A tyrosine on one of the target's helices offers a binder both an aromatic ring to lean against and a hydroxyl group for hydrogen bonding. Around it, helices and loops mix greasy side chains with polar groups. The target is a bromodomain-containing protein from Favolaschia claudopus, and the binder is a nanobody of 117 residues.

Target sequence: MDMGQWLFCSATILKLKKQNFAYPFLRPVDYVMLCLPQYPSIVRNPMDLSTIERKLESSNPEHLDSNPDHPRYLNVDEYIADVRLMVNNCLLFNGPENPVSGMAKRLEEAFDEEIKNIPAPGEVWRWSNCCSGSCSLTL

Starting nanobody: QVQLAESGGGLVQPGGSLRLSCSASGGRFEIFYMGWYRQAPGKQRELVASIFLTGKPETNYADSVKGRFTISRDNVEKRVYLEMNNLKPEDTAVYYCNALVGIVSYWGQGTQVTVSS

In silico complex, binder last:
């Protein structure tokens, strides 16, 4: 994950966290407090926005965390997979008719719209070249 | 265990107003994501309005009610309100109070709102 991609993915998560439909996904599901003893047997791989944000922090190209106890993203696809996992866990546990599953689908729709603009590796250089078709000549 | 009770429904003429109230008991009301949903006959239940935390007021409205309906909450009395103004026949539905605590939803029994001339 290069710097341009890392910045974009990080900004996307911060943008999603500000939305009302992100409320159920801001923190790990506290199944003890919520009295959901079946949750860990149904949802084998829990995921939430705070965990994704922590993994992104460990993935900063300028301060890469090499500690094997601190999970990080090798590429954009792993980051996207965690967002899909978070949404799918909610659908699996709650079913499609539950209002919280509606919030998960709305979050996924917003995420899908944002990642349409995810930069390719080195796109920061390509972006600066787009202004007139010959921007690279005017550096 | 969270329990919810709606009140304030009834019959009104088009252009009229109603105020729905939802009382909550159990749990920590101040951390609940509160909302109003409605279900018209033969339709799916839909979000009308939602409200989270008074310290960082986060309100959301369905496009069909924006500018006409106002959601509010009272954390001392453990109540959520829906002020409905300029009511239209298409607002006719059973209105449900909802409390979302993490991923768990709690529902009231519903209150009927009928808008007809």
């Amino acid at each position: 994950m290069d710097m341009g991609q890392w910045l974009f993915c990080s900004a996307t998560i911060l943008k999603l966290k500000k939305q009302n439909f992100a409320y159920p996904f801001l923190r790990p599901v506290d199944y003890v407090m919520l009295c959901l003893p079946q949750y860990p047997s149904i949802v084998r791989n829990p995921m939430d926005l705070s965990t994704i944000e922590r993994k992104l922090e460990s993935s900063n190209p300028e301060h890469l965390d090499s500690n094997p106890d601190h999970p990080r993203y090798l590429n954009v696809d792993e980051y996207i997979a965690d967002v899909r996992l978070m949404v799918n866990n909610c659908l699996l546990f709650n079913g499609p008719e539950n209002p919280v599953s509606g919030m998960a689908k709305r979050l996924e729709e917003a995420f899908d719209e944002e990642i349409k603009n995810i930069p390719a590796p080195g796109e920061v250089w390509r972006w600066s070249n787009c202004c007139s078709g010959s921007c690279s000549l005017t550096l | 265990q969270v329990q919810l009770a709606e009140s304030g429904g009834g019959l009104v003429q088009p252009g009229g107003s109603l105020r729905l109230s939802c009382s909550a008991s159990g749990g920590r009301f101040e951390i609940f994501y509160m909302g109003w949903y409605r279900q018209a006959p033969g339709k799916q239940r839909e979000l009308v309005a939602s409200i989270f935390l008074t310290g960082k007021p986060e309100t959301n409205y369905a496009d069909s009610v924006k500018g006409r309906f106002t959601i509010s909450r009272d954390n001392v009395e453990k109540r959520v309100y829906l002020e409905m103004n300029n009511l239209k026949p298409e607002d006719t539905a059973v209105y449900y109070c909802n409390a979302l605590v993490g991923i768990v939803s709690y529902w009231g029994q519903g209150t009927q709102v009928t808008v007809s001339s």

Every structure and every effect on binding described here is computed rather than measured. Numbering runs sequentially along each chain, with no antibody scheme, which makes that target tyrosine Y23. All three of the nanobody's binding loops, CDR1, CDR2 and CDR3, touch it at the outset. Each candidate is made from, and compared with, the best design so far, called the parent sequence.

## Candidate 1: E58K

Binder E58, in CDR2, only grazes target N20. Is reversing its charge with E58K beneficial, detrimental or neutral?

Result: Neutral, by prediction, so the parent sequence stays. K58 has no stable contact, and binder I31 loses its backbone hydrogen bond to target Y23 while binder Y33 leaves target N20. Position 58 seems too peripheral in this pose for charge to matter much.

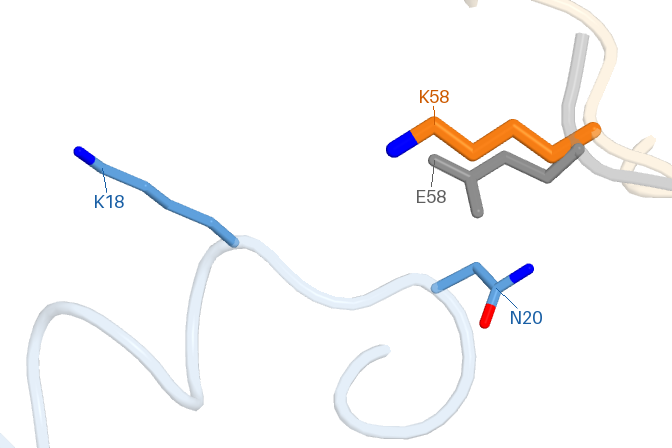
E58K near target K18 and N20, with the old binder laid onto the new pose, the old side chain gray, the new one orange and target residues blue. Throughout, dashed lines are the polar contacts of just the one model drawn; only those that persist from model to model count as bonds in the text.

## Candidate 2: Y33A+L100K

Binder Y33, in CDR1, rests against target N20 and Y23, while L100 in CDR3 meets target Y23, V100 and M103. If we introduce Y33A+L100K, does binding go down?

Result: Yes, predicted binding drops sharply, and no reliable pose emerges. Removing a ring and pushing a charge against a greasy surface could each hurt, and this pair cannot separate the two.

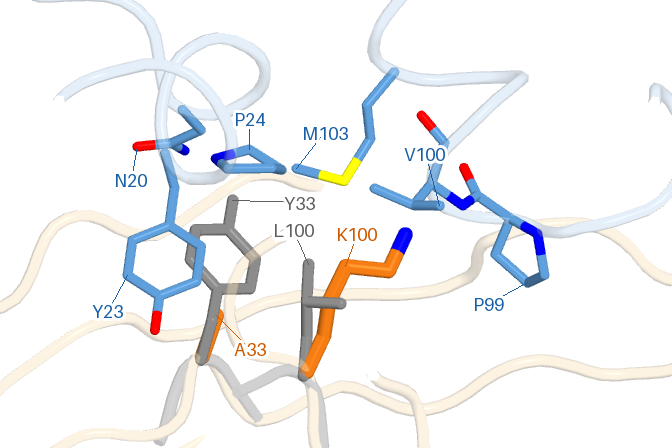
Y33A+L100K laid onto the earlier design's pose, with target N20, Y23, P24, P99, V100 and M103.

## Candidate 3: T59Q+I103N

Binder T59, in CDR2, brushes target N20, whereas I103 in CDR3 nestles among target V29, L36, Y39, F93 and V100. True or false: T59Q+I103N would boost affinity?

Result: False; predicted affinity falls a long way, and the binder's placement becomes uncertain. The likelier culprit is I103N, which offers a polar amide to a hydrophobic pocket, though it is not tested alone.

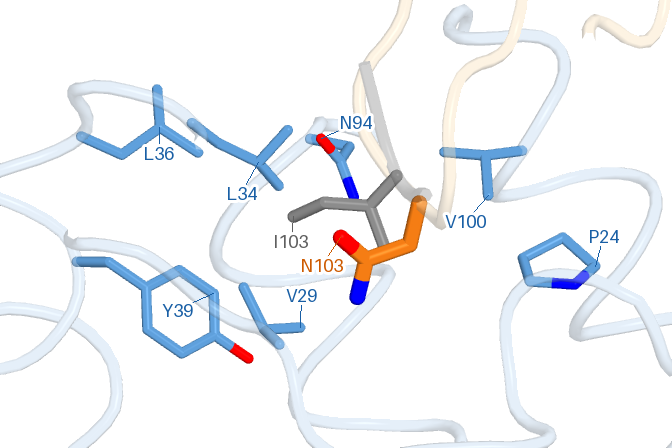
I103N with target P24, V29, L34, L36, Y39, N94 and V100.

## Candidate 4: I31T+F52R

Binder I31, in CDR1, hydrogen-bonds through its backbone to target Y23, and F52 in CDR2 leans on the same tyrosine. Is I31T+F52R likely to strengthen binding?

Result: No, it is predicted to weaken it. T31 keeps the backbone bond, but R52 only skims target K17, Q19, N20, Y23 and L26, and binder G102 loses its backbone bond to target Y23. Lost aromatic packing is a plausible cause, although I31T may contribute.

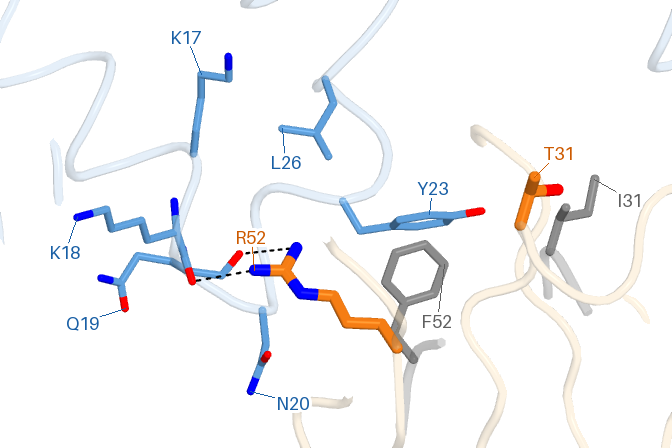
I31T+F52R with target K17, K18, Q19, N20, Y23 and L26.

## Candidate 5: I103F

Binder I103 occupies the pocket lined by target V29, L36, Y39, F93 and V100. Does the I103F variant outperform the parent sequence?

Result: No, it underperforms in the prediction and yields no dependable pose. Phenylalanine is hydrophobic too, so the pocket probably selects for size and shape as well as greasiness.

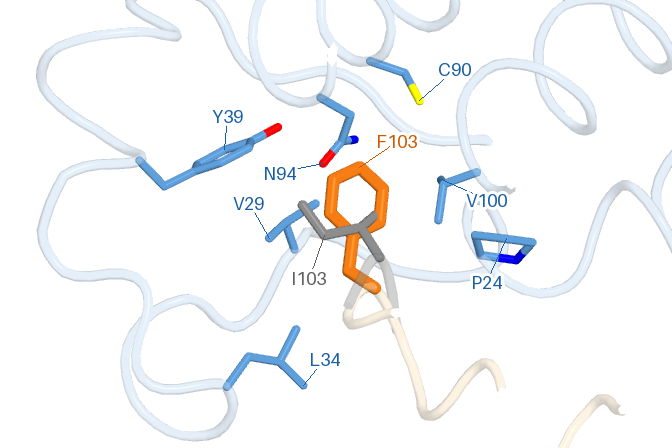
I103F with target P24, V29, L34, Y39, C90, N94 and V100.

## Candidate 6: T59V

Binder T59 makes only glancing contact with target N20. Which label fits T59V, a swap of hydroxyl for methyl: beneficial, detrimental or neutral?

Result: Neutral, as computed, and the mutation is not kept. V59 has no lasting contact with the target, which suggests that the hydroxyl adds little to the interface.

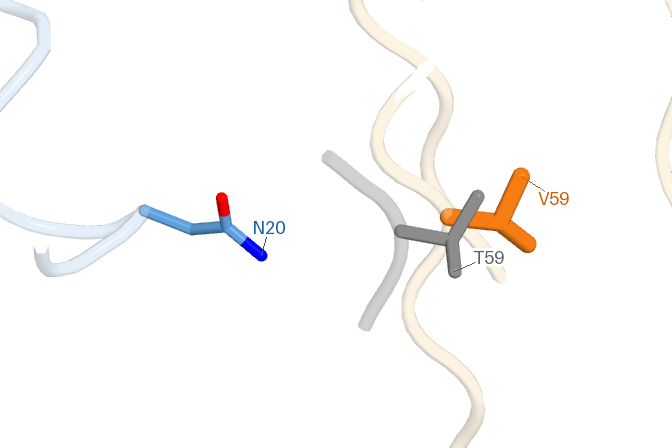
T59V beside target N20.

## Candidate 7: V104F

Binder V104, in CDR3, lies against L34 and L36 in a target loop. If we introduce V104F, does binding go down?

Result: Yes, modelled binding drops steeply. There is no trustworthy pose to inspect, but a phenyl ring may simply be too bulky for the space beside those leucines.

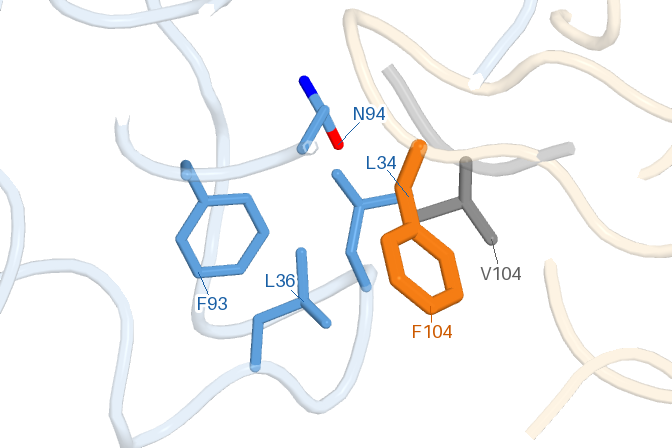
V104F with target L34, L36, F93 and N94.

## Candidate 8: G102L

Binder G102, in CDR3, has no side chain and uses its backbone to hydrogen-bond to target Y23. True or false: G102L would raise affinity?

Result: False; predicted affinity is much lower, and the pose is unresolved. A branched, nonpolar side chain may fit these surroundings poorly, though that says little about side chains of other shapes or chemistry.

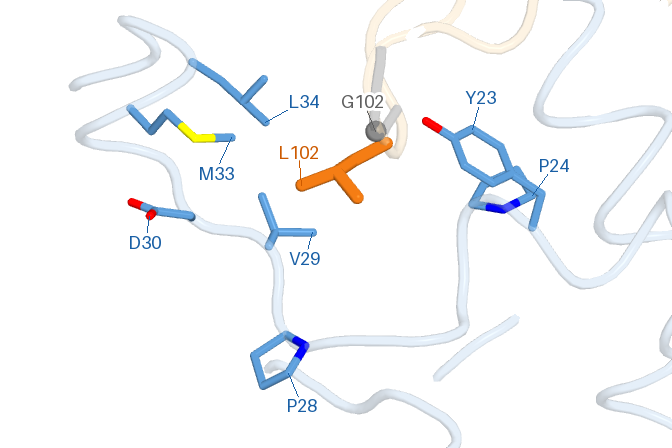
G102L with target Y23, P24, P28, V29, D30, M33 and L34.

## Candidate 9: I103D

Binder I103 is surrounded by nonpolar and aromatic target residues, including V29, Y39 and V100. Is I103D likely to strengthen binding?

Result: No, weaker binding is predicted, with no convincing pose. Burying a carboxylate means stripping away its water, a cost that this pocket probably cannot repay.

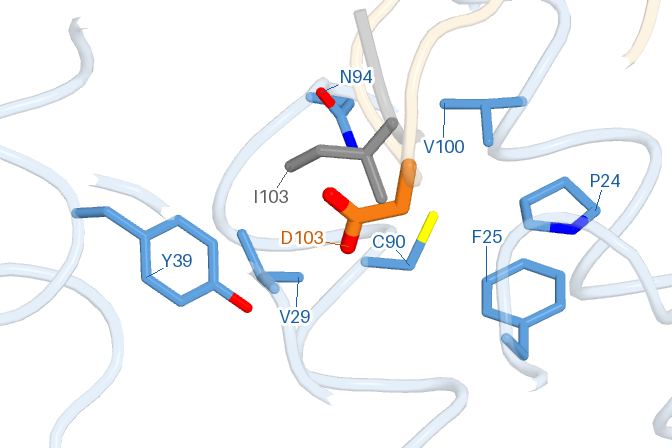
I103D with target P24, F25, V29, Y39, C90, N94 and V100.

## Candidate 10: F52D+I103M

Binder F52 presses on target Y23, and binder I103 fills the hydrophobic pocket. Does F52D+I103M outperform the parent sequence?

Result: No, it is predicted to underperform, and its placement is uncertain. Aspartate gives up an aromatic surface, while flexible methionine may fit less snugly than isoleucine. Either or both could be responsible.

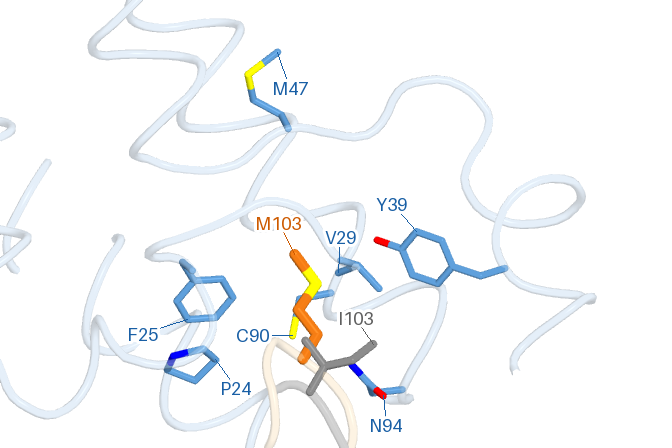
I103M with target P24, F25, V29, Y39, M47, C90 and N94.

## Candidate 11: Y33R

Binder Y33 sits against target N20 and Y23. Would you call Y33R beneficial, detrimental or neutral?

Result: Detrimental, and heavily so in the prediction, which gives no reliable pose. Arginine is large, but its charged, flexible chain is probably a poor substitute for a ring here.

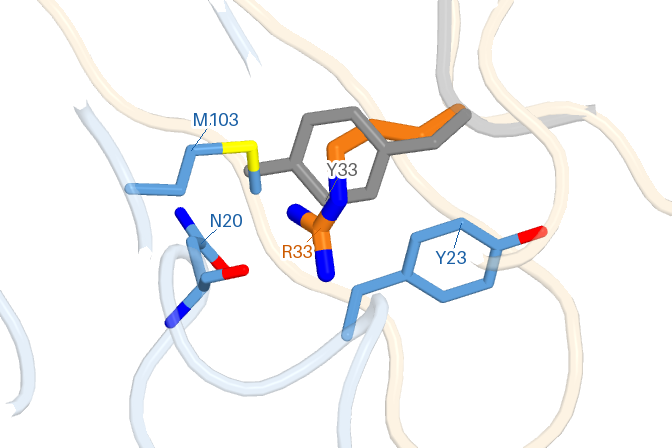
Y33R laid onto the earlier design's pose, with target N20, Y23 and M103.

## Candidate 12: Y33S

Serine is a much smaller hydroxyl-bearing replacement for binder Y33, the neighbor of target N20 and Y23. So if we introduce Y33S, does binding go down?

Result: Yes, computed binding falls a long way, again without a credible pose. Together with Y33R, this suggests that the starting arrangement depends on the aromatic ring. The parent sequence is still the original nanobody.

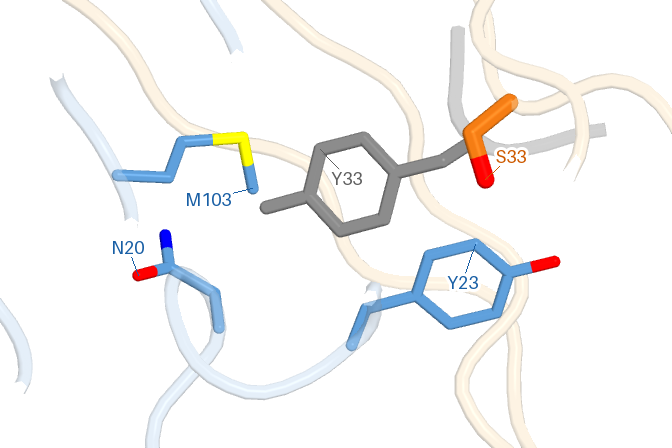
Y33S with target N20, Y23 and M103.

## Candidate 13: G102Q+S105A

In CDR3, binder G102 makes its backbone bond to target Y23, and binder S105 just reaches target N98. True or false: G102Q+S105A would boost affinity?

Result: True, predicted affinity rises greatly, and this becomes the parent sequence. Q102 hydrogen-bonds to the backbone of target P28 and D30 and lies against target V29 and L34. A105 only brushes target N98, P99 and V100. Binder I103 gains a backbone hydrogen bond to target N94 while losing its packing against target L36 and Y39.

Glutamine's slender chain ends in an amide that can pair with a loop's exposed backbone, which leucine cannot do. That could explain the contrast with G102L, but the effect of G102Q is not separated from that of S105A.

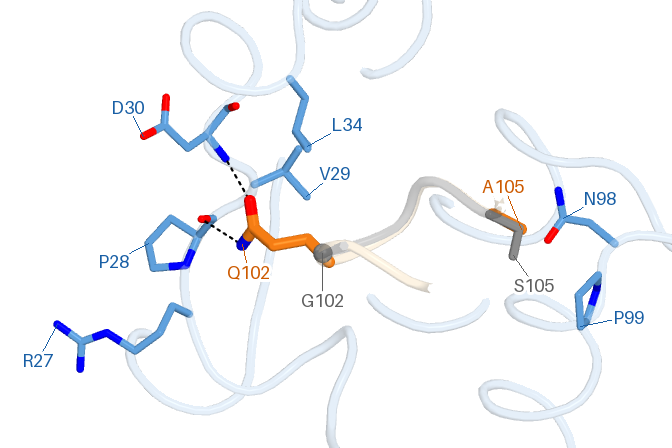
G102Q+S105A with target R27, P28, V29, D30, L34, N98 and P99.

## Candidate 14: G55I

Binder G55, in CDR2, has no consistent contact with the target. Is G55I likely to strengthen binding?

Result: Yes, a large gain is predicted, and G55I joins the parent sequence. I55 makes no consistent contact either, but the pose shifts. Binder F29 now meets target M33, and binder E30 both hydrogen-bonds to and rests on target Y23. Binder I31 loses its bond to that tyrosine, and binder Y33 leaves target N20 and Y23.

No direct contact explains the gain. Replacing a flexible glycine may reshape CDR2 and change how the whole nanobody sits.

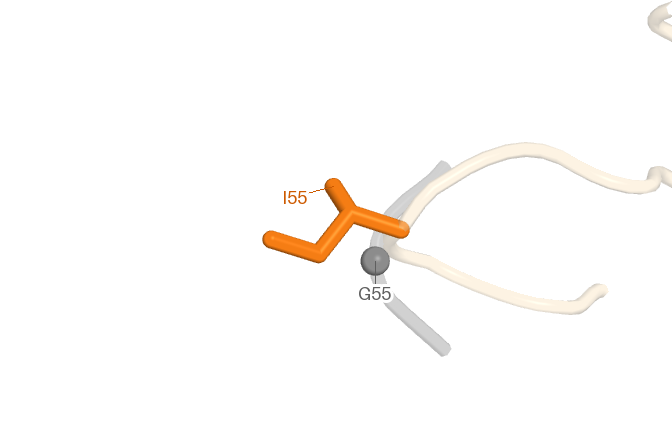
G55I with the old binder laid onto the new pose and no target residue close enough to draw.

## Candidate 15: F52H

In the shifted pose, binder F52 lies against target N20 and M103. Does the F52H variant outperform the parent sequence?

Result: No, its modelled binding is weaker. H52 keeps the contact with target N20 but not with M103, suggesting that a smaller, more polar ring is a poorer partner for methionine.

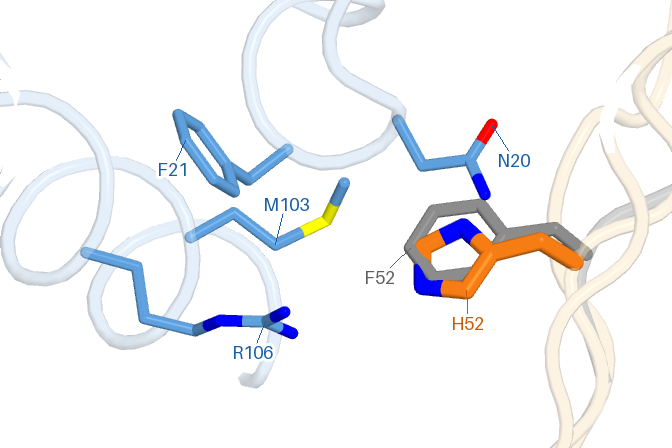
F52H with target N20, F21, M103 and R106.

## Candidate 16: F29Y+E58D

Binder F29, in CDR1, touches target M33, while binder E58 now hydrogen-bonds to target N20 and forms a salt bridge with target R106. Is F29Y+E58D beneficial, detrimental or neutral?

Result: Neutral in the prediction, so neither mutation is kept. Y29 stays against target M33 and adds a hydrogen bond to its backbone, while the shorter D58 loses the salt bridge and scarcely reaches target N20. Binder F52 picks up target F21, and binder E30 stops packing against target Y23. The gains and losses may cancel, or each may matter little.

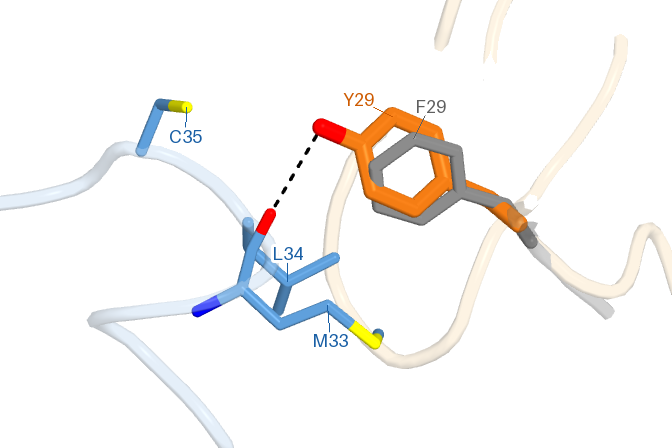
F29Y with target M33, L34 and C35.

## Candidate 17: F29G

The ring of binder F29 rests on target M33. If we remove it with F29G, does binding go down?

Result: No, predicted binding goes up, and F29G enters the parent sequence. G29 hardly touches target M33, binder F52 gains target F21, and binder E30 loses its packing on target Y23. Those last changes also appear with the neutral F29Y+E58D, so the contacts do not explain the improvement. Perhaps glycine lets CDR1 relax in a way that neither aromatic residue allows.

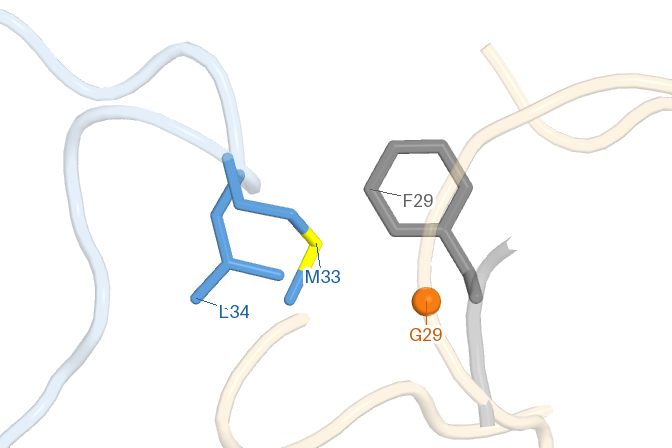
F29G with target M33 and L34.

## Candidate 18: R28M

Binder R28, in CDR1, lies alongside target M33. True or false: R28M would boost affinity?

Result: False; computed affinity stays about level, and R28 is retained. M28 only grazes target M33, so close packing here seems to count for little.

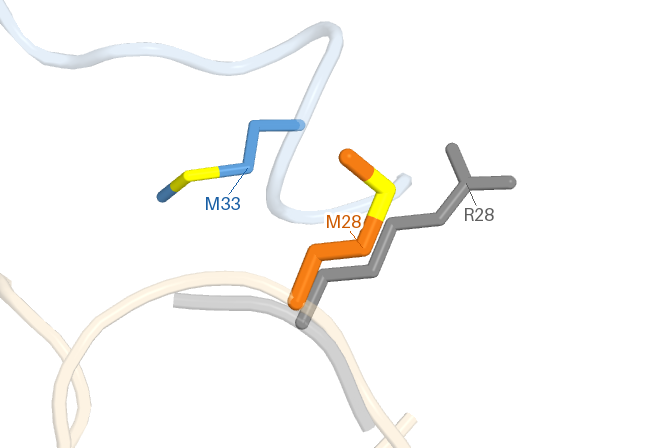
R28M beside target M33.

## The final design

The best design carries F29G+G55I+G102Q+S105A. It is predicted to bind far better than the starting nanobody, and its interface is modelled with confidence.

Final sequence: QVQLAESGGGLVQPGGSLRLSCSASGGRGEIFYMGWYRQAPGKQRELVASIFLTIKPETNYADSVKGRFTISRDNVEKRVYLEMNNLKPEDTAVYYCNALVQIVAYWGQGTQVTVSS

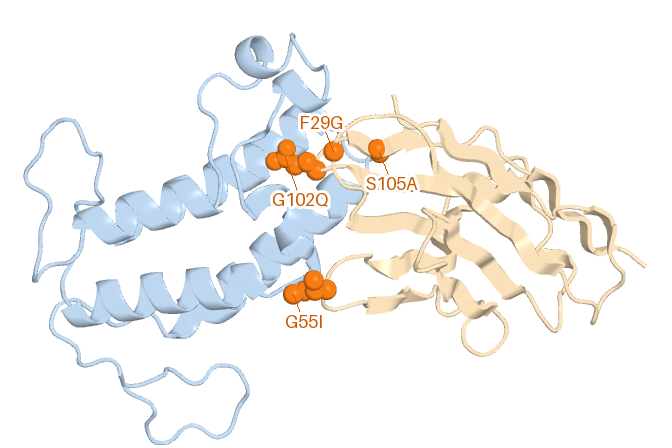
The whole final complex, with the target pale blue, the binder pale orange and side chains that differ from the start shown as orange spheres.

## What this target wants

The predictions favor a CDR3 built around aliphatic side chains of the right size. Binder I103 sits among target V29, Y39, F93 and V100, with a backbone hydrogen bond to target N98. Binder V104 covers target L34 and L36, and binder L100 meets target P99, V100 and M103. Amid these greasy residues, the favored design has glutamine at 102, introduced together with alanine at 105, hydrogen-bonding to the backbone of target P24, R27, P28 and D30.

Along the target's helices, the predictions favor aromatic packing bordered by hydrogen bonds. Binder F32, Y33 and F52 gather around target M103, and framework residues Y37 and W107 rest on target P99. Target Y23 hydrogen-bonds with binder E30, as target N20 does with binder T54, E58 and the backbone of K56. Loop shape appears to matter too, since isoleucine at binder position 55 and glycine at 29 help while making little or no contact.

On the binder, the predictions argue against polar or aromatic replacements for I103, a bulky ring at 104, leucine at 102, and giving up Y33 or F52. Lysine at 100 is also suspect, although it is only tested alongside another mutation.